A tyrosine near the start of the target chain stands out from a helix at one edge of this site, which continues across further helices and a short loop. The target is an HTH MarR-type domain-containing protein from Streptosporangiales, possibly just one domain of it. The binder is a 64-residue minibinder with two helices and a tail loop.

Target: MDENLHRTVNAYRRLATMFNRAKTHERLTEAAGIRLDRPDVQILVTLLDAGEPRRIGMIAEALQVESPHVTRHVAALERRGLLERVRDPDDGRAWRIALTEDGAEAATACRRVTSDWFEGALKDWSESDQAELARLMDKLADDMYVHLKPQLDRTSSAR

Starting binder: DLAEFLAEFFGFFDFFLMWIASAQDEELARRGDTEEVRRRRRRRHAFRRLVLRYLREHGLYHWH

Folding the sequences together gives this model.
């Protein structure tokens, strides 16, 4: 029904506006007890999700940014003890970037803060409603990927 | 249109979607379904990467 879609889009827009504010990122890092800008958080979370060390180029590809930008942020995070270089097991001349224990804790703290925000917002929801929200949001992401992938690939190729 | 739509709704919202999906991933991991968790993570990251590339190519993605 068009009304349900309209309500959904409007609700999504309100949430996107809220989370797009620079103040929201500041609140996230303050609550997590760490000083990390948005690129730094993205690097740490990328490595946390990867579950293994990654070369600079792989991180850059995941984030769709130029490698020199990633290198600069990695160097700063290394000096803070959040990242370390390890030898690439397949090529001893190459390095991979790994989370240190402190880096993993920082990434996890950021996720815990966002988890706490959602848990607080949903505290009066039934367990079944929370589970249904999670299922439907996951389904929406999958269906959007399937629907949009041909359009995104075609436009990029048509350059 | 599509590029502006994606830029307006996707860039920071991916934390929200990735977080909700991660809660399901944690439950699946507790049950020993680690291969399914890896498959779901790969799909989400593939989608995220595809959108970011598209936005970058249209001048609508800024890493800061």
């Amino acid at each position: 029904m068009d009304e349900n879609l309209h309500r959904t889009v409007n609700a999504y827009r309100r949430l996107a506006t809220m989370f797009n504010r620079a103040k929201t990122h500041e609140r996230l890092t303050e609550a997590a007890g760490i000083r990390l800008d948005r690129p730094d958080v993205q690097i740490l979370v990328t490595l946390l999700d990867a579950g293994e060390p990654r070369r600079i180029g792989m991180i850059a590809e995941a984030l769709q940014v130029e490698s020199p930008h990633v290198t600069r942020h990695v160097a700063a995070l290394e000096r803070r003890g959040l990242l370390e270089r390890v030898r690439d097991p397949d090529d001893g001349r190459a390095w991979r970037i790994a989370l240190t224990e402190d880096g993993a804790e920082a990434a996890t703290a950021c996720r815990r803060v966002t988890s706490d925000w959602f848990e607080g917002a949903l505290k009066d929801w039934s367990e079944s409603d929370q589970a249904e929200l999670a299922r439907l949001m996951d389904k929406l992401a999958d269906d959007m990927y399937v629907h949009l992938k041909p359009q995104l690939d075609r436009t990029s190729s048509a350059r | 249109d599509l590029a502006e739509f994606l830029a307006e709704f996707f860039g920071f919202f991916d934390f929200f979607l990735m977080w909700i999906a991660s809660a399901q991933d944690e439950e699946l991991a507790r049950r020993g379904d680690t291969e399914e968790v890896r498959r779901r993570r790969r799909r989400r990251h593939a989608f995220r990467r595809l959108v970011l590339r598209y936005l970058r190519e249209h001048g609508l993605y800024h890493w800061h």

All structures here are computed, and each change in binding is a model's estimate for that variant rather than a measurement. Every variant is built on and compared with the parent, the best design so far.

## Variant 1

A46V+R53Y+Y61F is predicted to weaken binding greatly. No reliable pose emerges, so only the parent's contacts offer clues. There, binder Arg53 forms a salt bridge with target Asp153, and the hydroxyl of binder Tyr61 can account for a hydrogen bond to the backbone of target Leu63. Tyrosine lacks that charge and phenylalanine that hydroxyl, so either loss may matter.

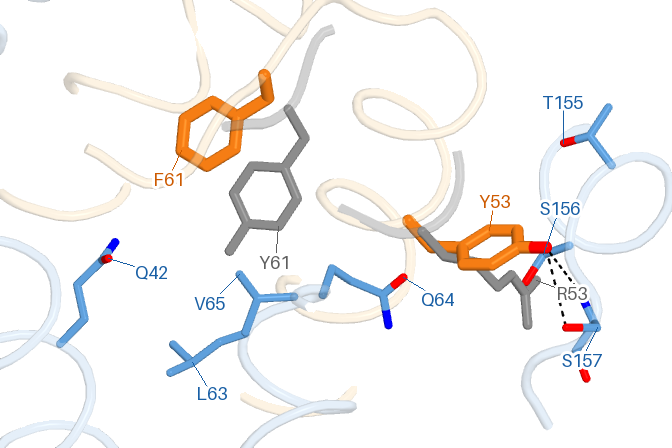
R53Y and Y61F near target Leu63, Gln64 and Val65, with old side chains gray, new ones orange and target residues blue. These views use one predicted model apiece and draw its polar contacts as dashes; only those that persist from model to model count as bonds in the text.

## Variant 2

F12H+R41Y+F47V+W63E is a far poorer predicted binder, and the model cannot place it with confidence. In the parent, binder Trp63 nestles among target Pro39, Ile43, Leu63, Val65, His69, Val70 and His73 and hydrogen-bonds to Gln42. A charged glutamate probably suits this largely nonpolar pocket badly, though two other aromatic contacts change at the same time.

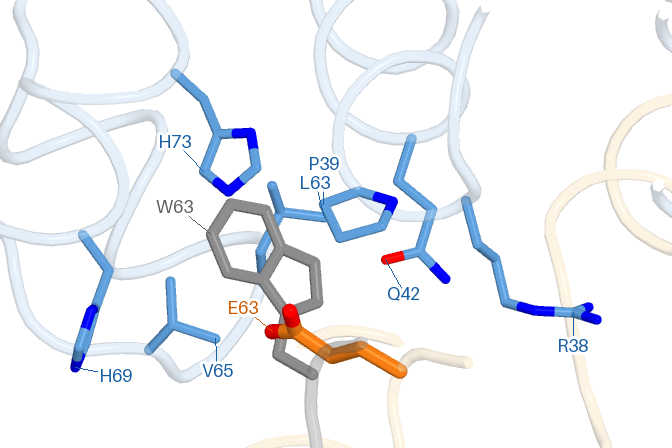
W63E, laid onto the earlier pose, among target Pro39, Gln42, Val65 and His69.

## Variant 3

With F16M+R49N, predicted affinity is lower. Binder Met16 keeps target Met137 but loses Phe118. On the second helix, the short Asn49 still reaches target Gln64 but no longer Glu61, whose negative charge complemented the arginine. Either loss could contribute.

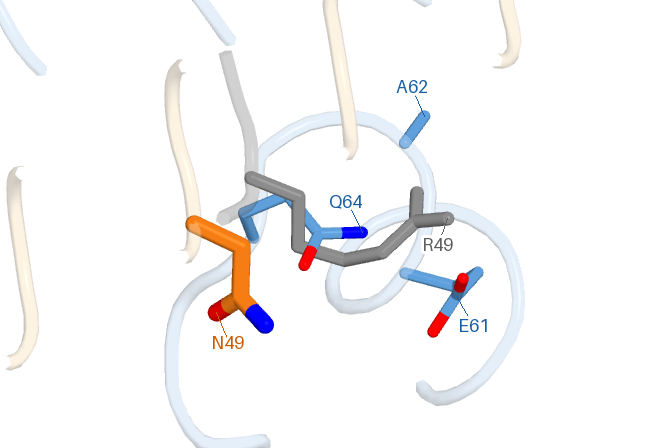
R49N beside target Glu61, Ala62 and Gln64.

## Variant 4

F12M+Q24Y+A46M+R49N is predicted to bind worse. Binder Met12 adds target Tyr12 and Leu15 to its neighbors, and binder Met46 settles against target Tyr145, so broader contact is no guarantee of improvement. Binder Asn49 again loses target Glu61, which makes R49N a suspect without isolating it.

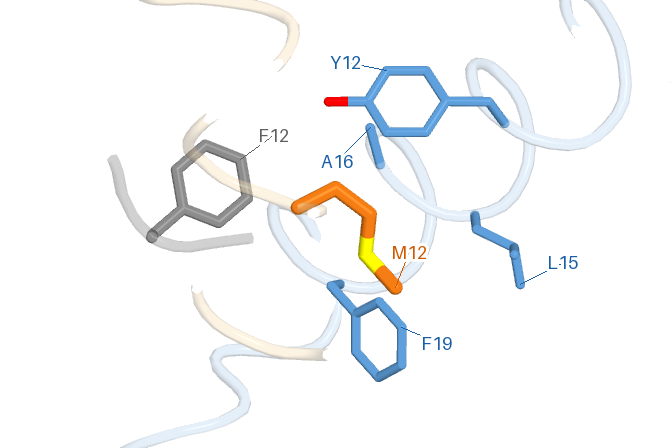
F12M against target Tyr12, Leu15, Ala16 and Phe19, with the old binder laid onto the new pose.

## Variant 5

F16M+W19Q+H45R leaves predicted affinity about unchanged. Binder Met16 moves from target Phe118 and Met137 to Thr114, while binder Gln19 adds target Val45 and Asp49 to its Arg111 contact. Binder Arg45 forms a salt bridge with that same aspartate. The gains and losses may simply cancel.

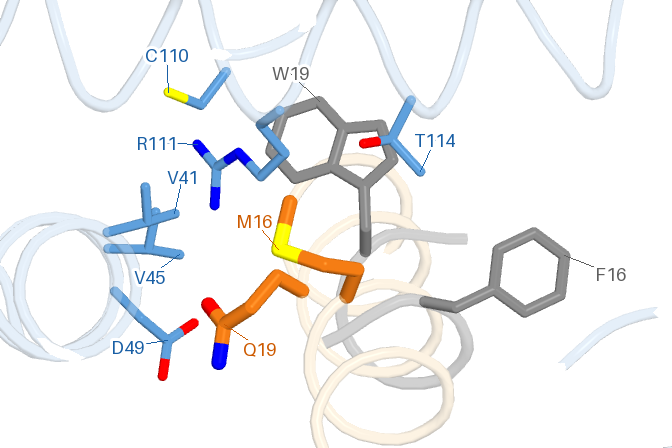
W19Q and F16M near target Val45, Asp49, Arg111 and Thr114, with the old binder laid onto the new pose.

## Variant 6

The modelled interaction gets weaker with L6E+F12W+Y61K, and the pose is too uncertain to interpret. In the parent, binder Leu6 grazes target Leu148 and Leu152, binder Phe12 lies on target Ala16 and Phe19, and binder Tyr61 rests on the target loop. New charges at two of these spots, or extra bulk at the other, could be responsible.

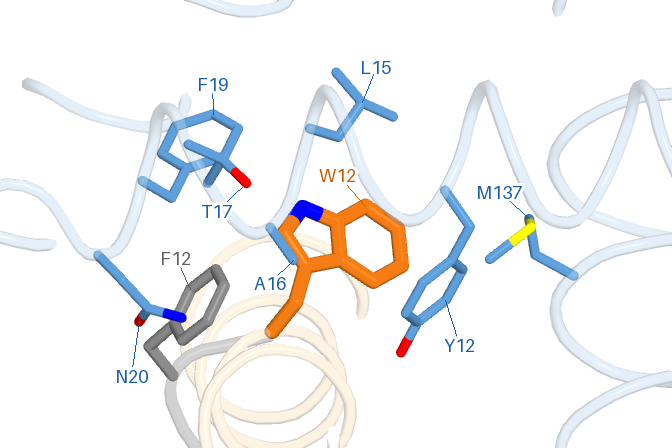
F12W near target Leu15, Ala16 and Phe19.

## Variant 7

F16M+I20A+S22R+E57R is predicted to strengthen binding and becomes the parent. Binder Arg22 hydrogen-bonds to target Ser115 and forms a salt bridge with Glu119, reaching farther than serine could. Binder Arg57 hydrogen-bonds to the backbone of target Leu152.

Binder Ala20 fits against target Ala134, where isoleucine had no stable contact, and binder Met16 retains target Phe118 and Met137. The smaller residue may let the helix sit closer, since binder Trp19 now lies on target Phe118, Leu122, Leu133 and Ala134. F16M has also appeared without a gain, and no single mutation can take the credit.

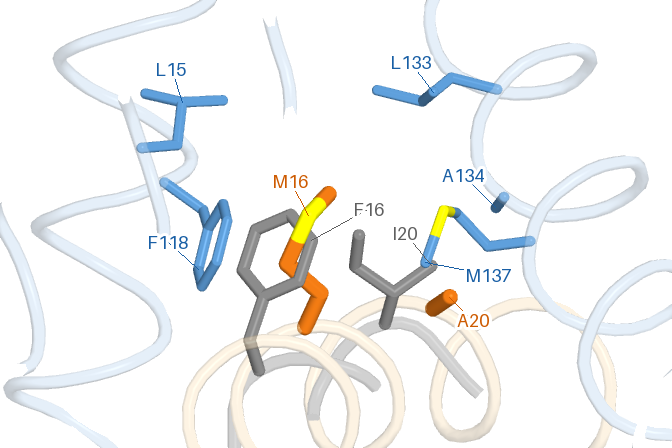
F16M and I20A against target Phe118, Ala134 and Met137.

## Variant 8

Predicted affinity is much lower for L6V+R40E. Binder Arg40 had a salt bridge with target Asp138, and glutamate puts a like charge there instead. Binder Arg44 takes over the pairing, apparently without making up for the repulsion. The shorter binder Val6 also only brushes target Leu152, which leucine had packed against.

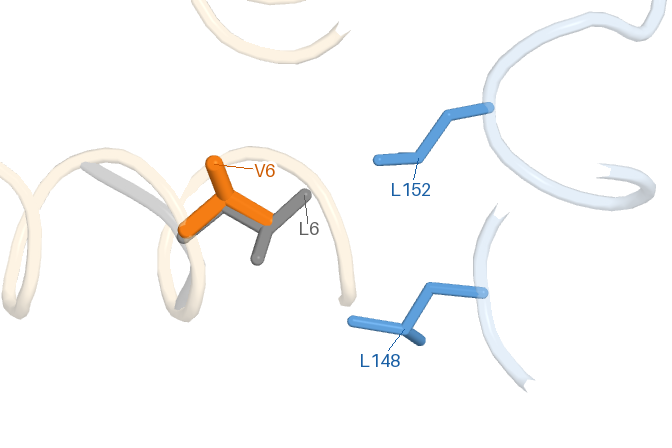
L6V beside target Leu148 and Leu152.

## Variant 9

L50V+Y61K makes a poorer predicted binder. Binder Val50 keeps target Tyr145 and Leu152 but falls short of Lys149. Binder Lys61 finds no lasting partner, giving up the tyrosine's backbone hydrogen bond to target Leu63 and its packing on Gln64 and Val65. A flexible chain is probably a poor substitute for the ring on this loop.

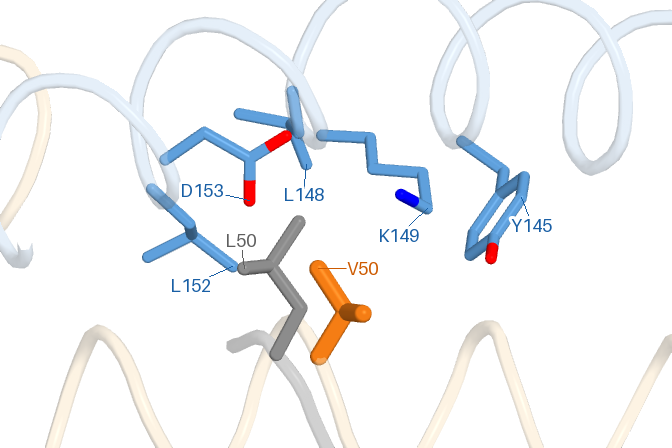
L50V near target Tyr145, Lys149 and Leu152.

## Variant 10

L6Q+M16Q+L50T is predicted to bind far worse. Binder Gln6 leaves target Leu152, binder Gln16 loses target Met137 and only skims Phe118, and binder Thr50 keeps just target Leu152. Polar amides at positions 6 and 16 likely suit their greasy neighbors poorly, while threonine seems too short to reach target Tyr145 and Lys149.

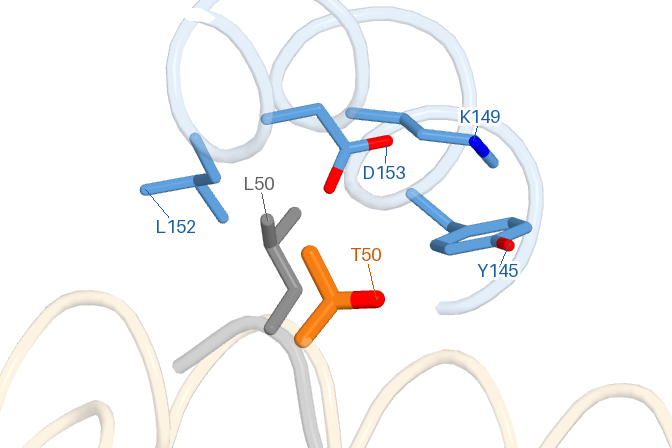
L50T near target Tyr145, Lys149 and Leu152.

## Variant 11

With F13Y+F15Y+L17R+R22I, the modelled interaction gets much weaker. Binder Phe13 had packed against target Tyr12, Met137, Leu140 and Ala141, but tyrosine makes only glancing contact. Binder Tyr15 keeps target Phe19 and loses Thr114, Trp117 and Phe118. Binder Arg17 leaves target Ala141, and binder Ile22 cannot pair with target Glu119. Two hydroxyls and a charge on this hydrophobic face plausibly unseat the helix.

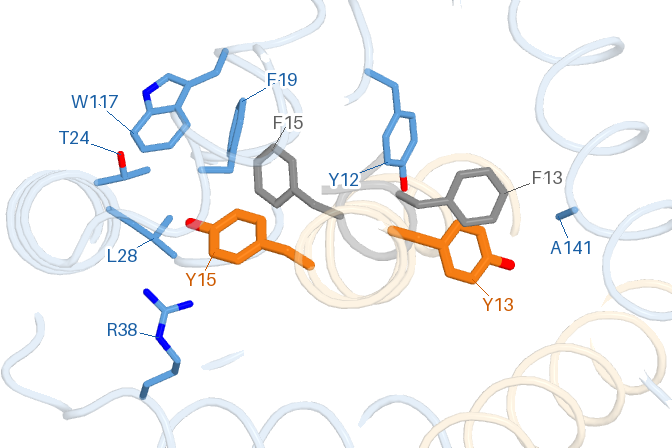
F15Y and F13Y near target Tyr12, Phe19, Trp117 and Ala141.

## Variant 12

E8H+F12L+R53W+Y54H sharply lowers predicted affinity. Binder His8 loses the backbone hydrogen bond with target Asn20, and binder His54 lets go of target Leu152. Binder Trp53 keeps target Gln64 and adds Thr155. Binder Leu12 touches the same target residues as phenylalanine did, so the contacts cannot show whether losing that ring matters.

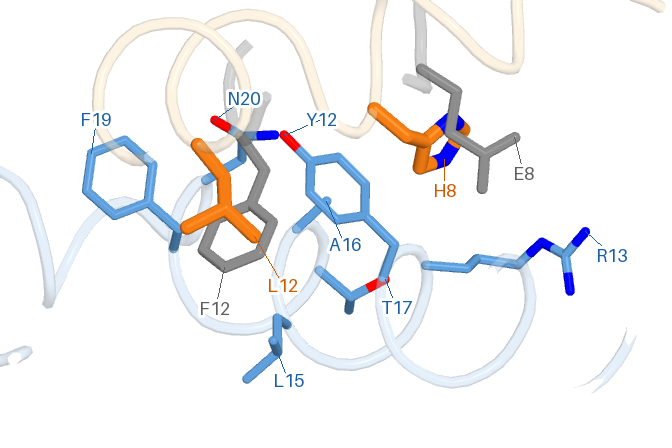
F12L and E8H along target Tyr12, Ala16, Phe19 and Asn20.

## Variant 13

F12Y+W19F+Q24E is predicted to weaken binding, and the pose shifts. Binder Tyr12 leaves the patch around target Ala16 and Phe19 for His25, Arg38 and Gln42, hydrogen-bonding to the histidine. Binder Phe19 trades the tryptophan's hydrophobic pocket for target Val45, and binder Glu24 has no steady partner. Even conservative aromatic swaps may be enough to move this helix.

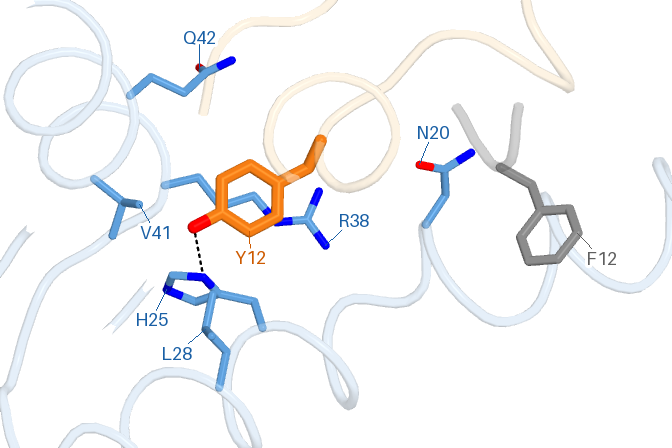
F12Y near target His25, Arg38 and Gln42, with the old binder laid onto the new pose.

## Variant 14

F15Y+A20V+F47V+W63F is a much poorer predicted binder. Binder Phe63 stays in the tail's pocket but loses target Val70 and, lacking the indole NH, the hydrogen bond to Gln42. Binder Val47 keeps target Tyr145 while losing Ala141 and Met144. Binder Tyr15 gains a hydrogen bond to target Arg38 but leaves Trp117, and binder Val20 adds target Met137. The new contacts seem not to repay the lost aromatic packing.

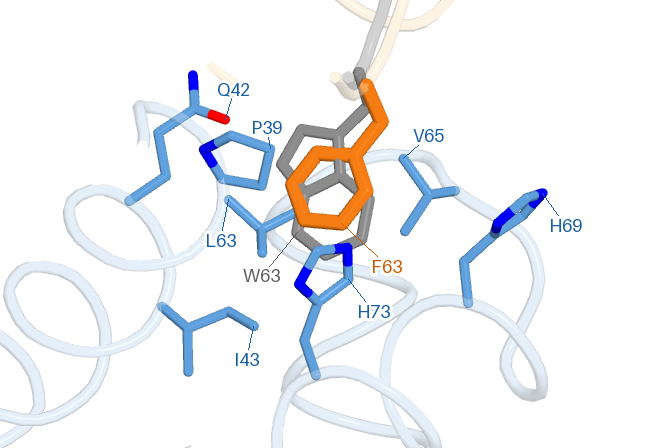
W63F among target Pro39, Gln42, Ile43, Val65 and His73.

## Variant 15

The modelled interaction gets stronger with M18Q+Q24I+L50E, which becomes the parent. Where leucine only packed, binder Glu50 hydrogen-bonds to target Tyr145 and forms a salt bridge with Lys149. These partners may outweigh the like charge of target Asp153 nearby and the lost contact with Leu152. Binder Ile24 packs against target Asp138 and could also contribute, while binder Gln18 has no stable contact.

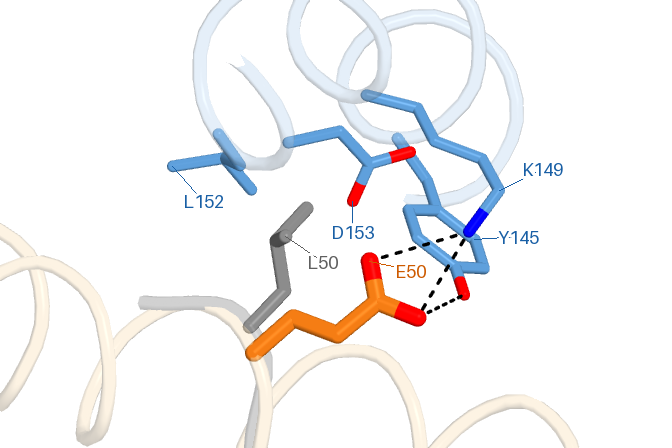
L50E among target Tyr145, Lys149, Leu152 and Asp153.

## Variant 16

F47M+E50F+L52F is predicted to bind much worse. Binder Phe50 lies against target Lys149 and Leu152 but can make neither of glutamate's polar bonds. Binder Met47 keeps target Tyr145 and loses Leu148, while binder Phe52 touches target Gln64 as leucine did. The result fits a preference for glutamate at position 50, although the lost ring at 47 could also explain it.

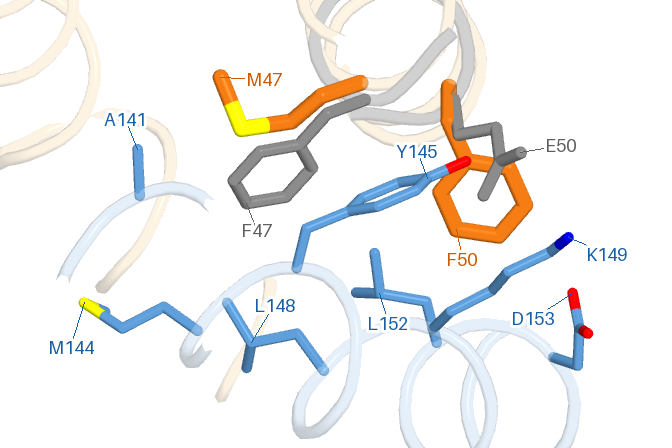
E50F and F47M near target Tyr145, Leu148, Lys149 and Leu152.

## Variant 17

Predicted affinity falls steeply with M16W+H45R+F47V. Binder Trp16 adds target Leu133 to Phe118 and Met137, but its bulk may crowd the space. Binder Arg45 finds no steady partner, unlike in variant 5. Binder Val47 loses target Leu148, and every variant that replaces Phe47 has shown a large predicted drop.

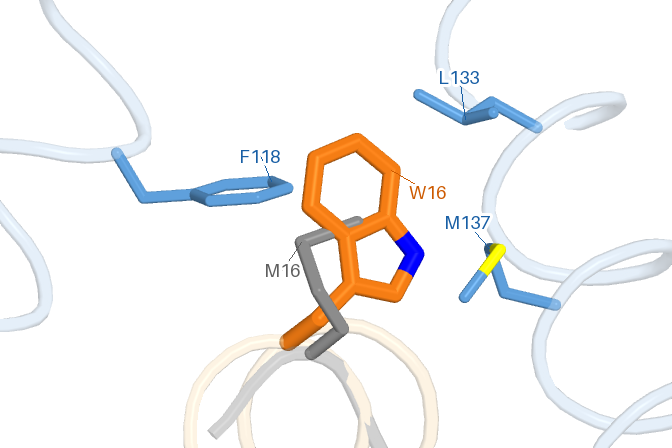
M16W against target Phe118, Leu133 and Met137.

## Variant 18

F9Y+D14F is a better predicted binder and is carried forward. Binder Tyr9 preserves the contacts with target Tyr12 and Arg13, adds packing on Ala16 and gains a hydrogen bond to Arg13. A polar neighbor probably makes the hydroxyl useful here. Binder position 14 has no consistent target contact before or after, so any effect of D14F is unexplained.

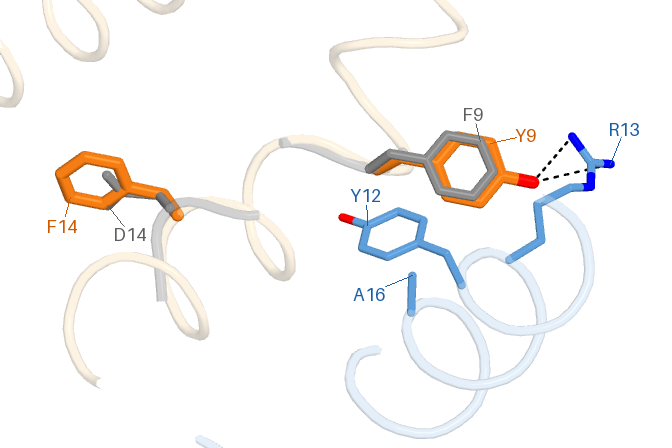
F9Y and D14F, shown with target Tyr12, Arg13 and Ala16.

## The resulting design

Variant 18 is the best design overall, carrying F9Y+D14F+F16M+M18Q+I20A+S22R+Q24I+L50E+E57R. It is predicted to bind far better than the starting binder, and its interface is modelled with confidence.

Final binder: DLAEFLAEYFGFFFFMLQWAARAIDEELARRGDTEEVRRRRRRRHAFRREVLRYLRRHGLYHWH

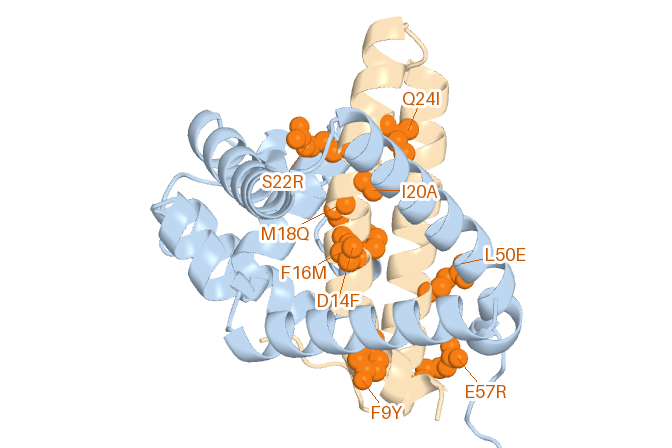
The final complex, with the target pale blue, the binder pale orange and side chains that differ from the start as orange spheres.

## What the target wants

Because mutations always came in groups, the preferences at individual positions are inferences. On the binder's first helix, the predictions favor a hydrophobic face: Phe12, Phe13, Phe15, Met16, Leu17 and Trp19 cover the target surface around Tyr12, Phe19, Phe118 and Met137. A small Ala20 suits target Ala134. At the edges, they favor binder Tyr9 beside target Arg13 and binder Arg22 opposite target Glu119.

On the second helix, the predictions favor binder Phe47 against target Tyr145 and Leu148, surrounded by matched polar groups. Binder Arg40, Arg43 and Arg49 face target Asp138, Asp142 and Glu61, binder Glu50 engages target Tyr145 and Lys149, and binder Arg57 reaches the target backbone at Leu152. In the tail, they favor binder Tyr61 on the target loop and binder Trp63 in the pocket by target Gln42.

The predictions disfavor added hydroxyls at binder positions 12, 13 and 15, polar or charged replacements at 6, 16 and 17, and an acid at 40. They also argue against short side chains at 49 and 50, and against giving up the aromatic residues at 47, 61 and 63.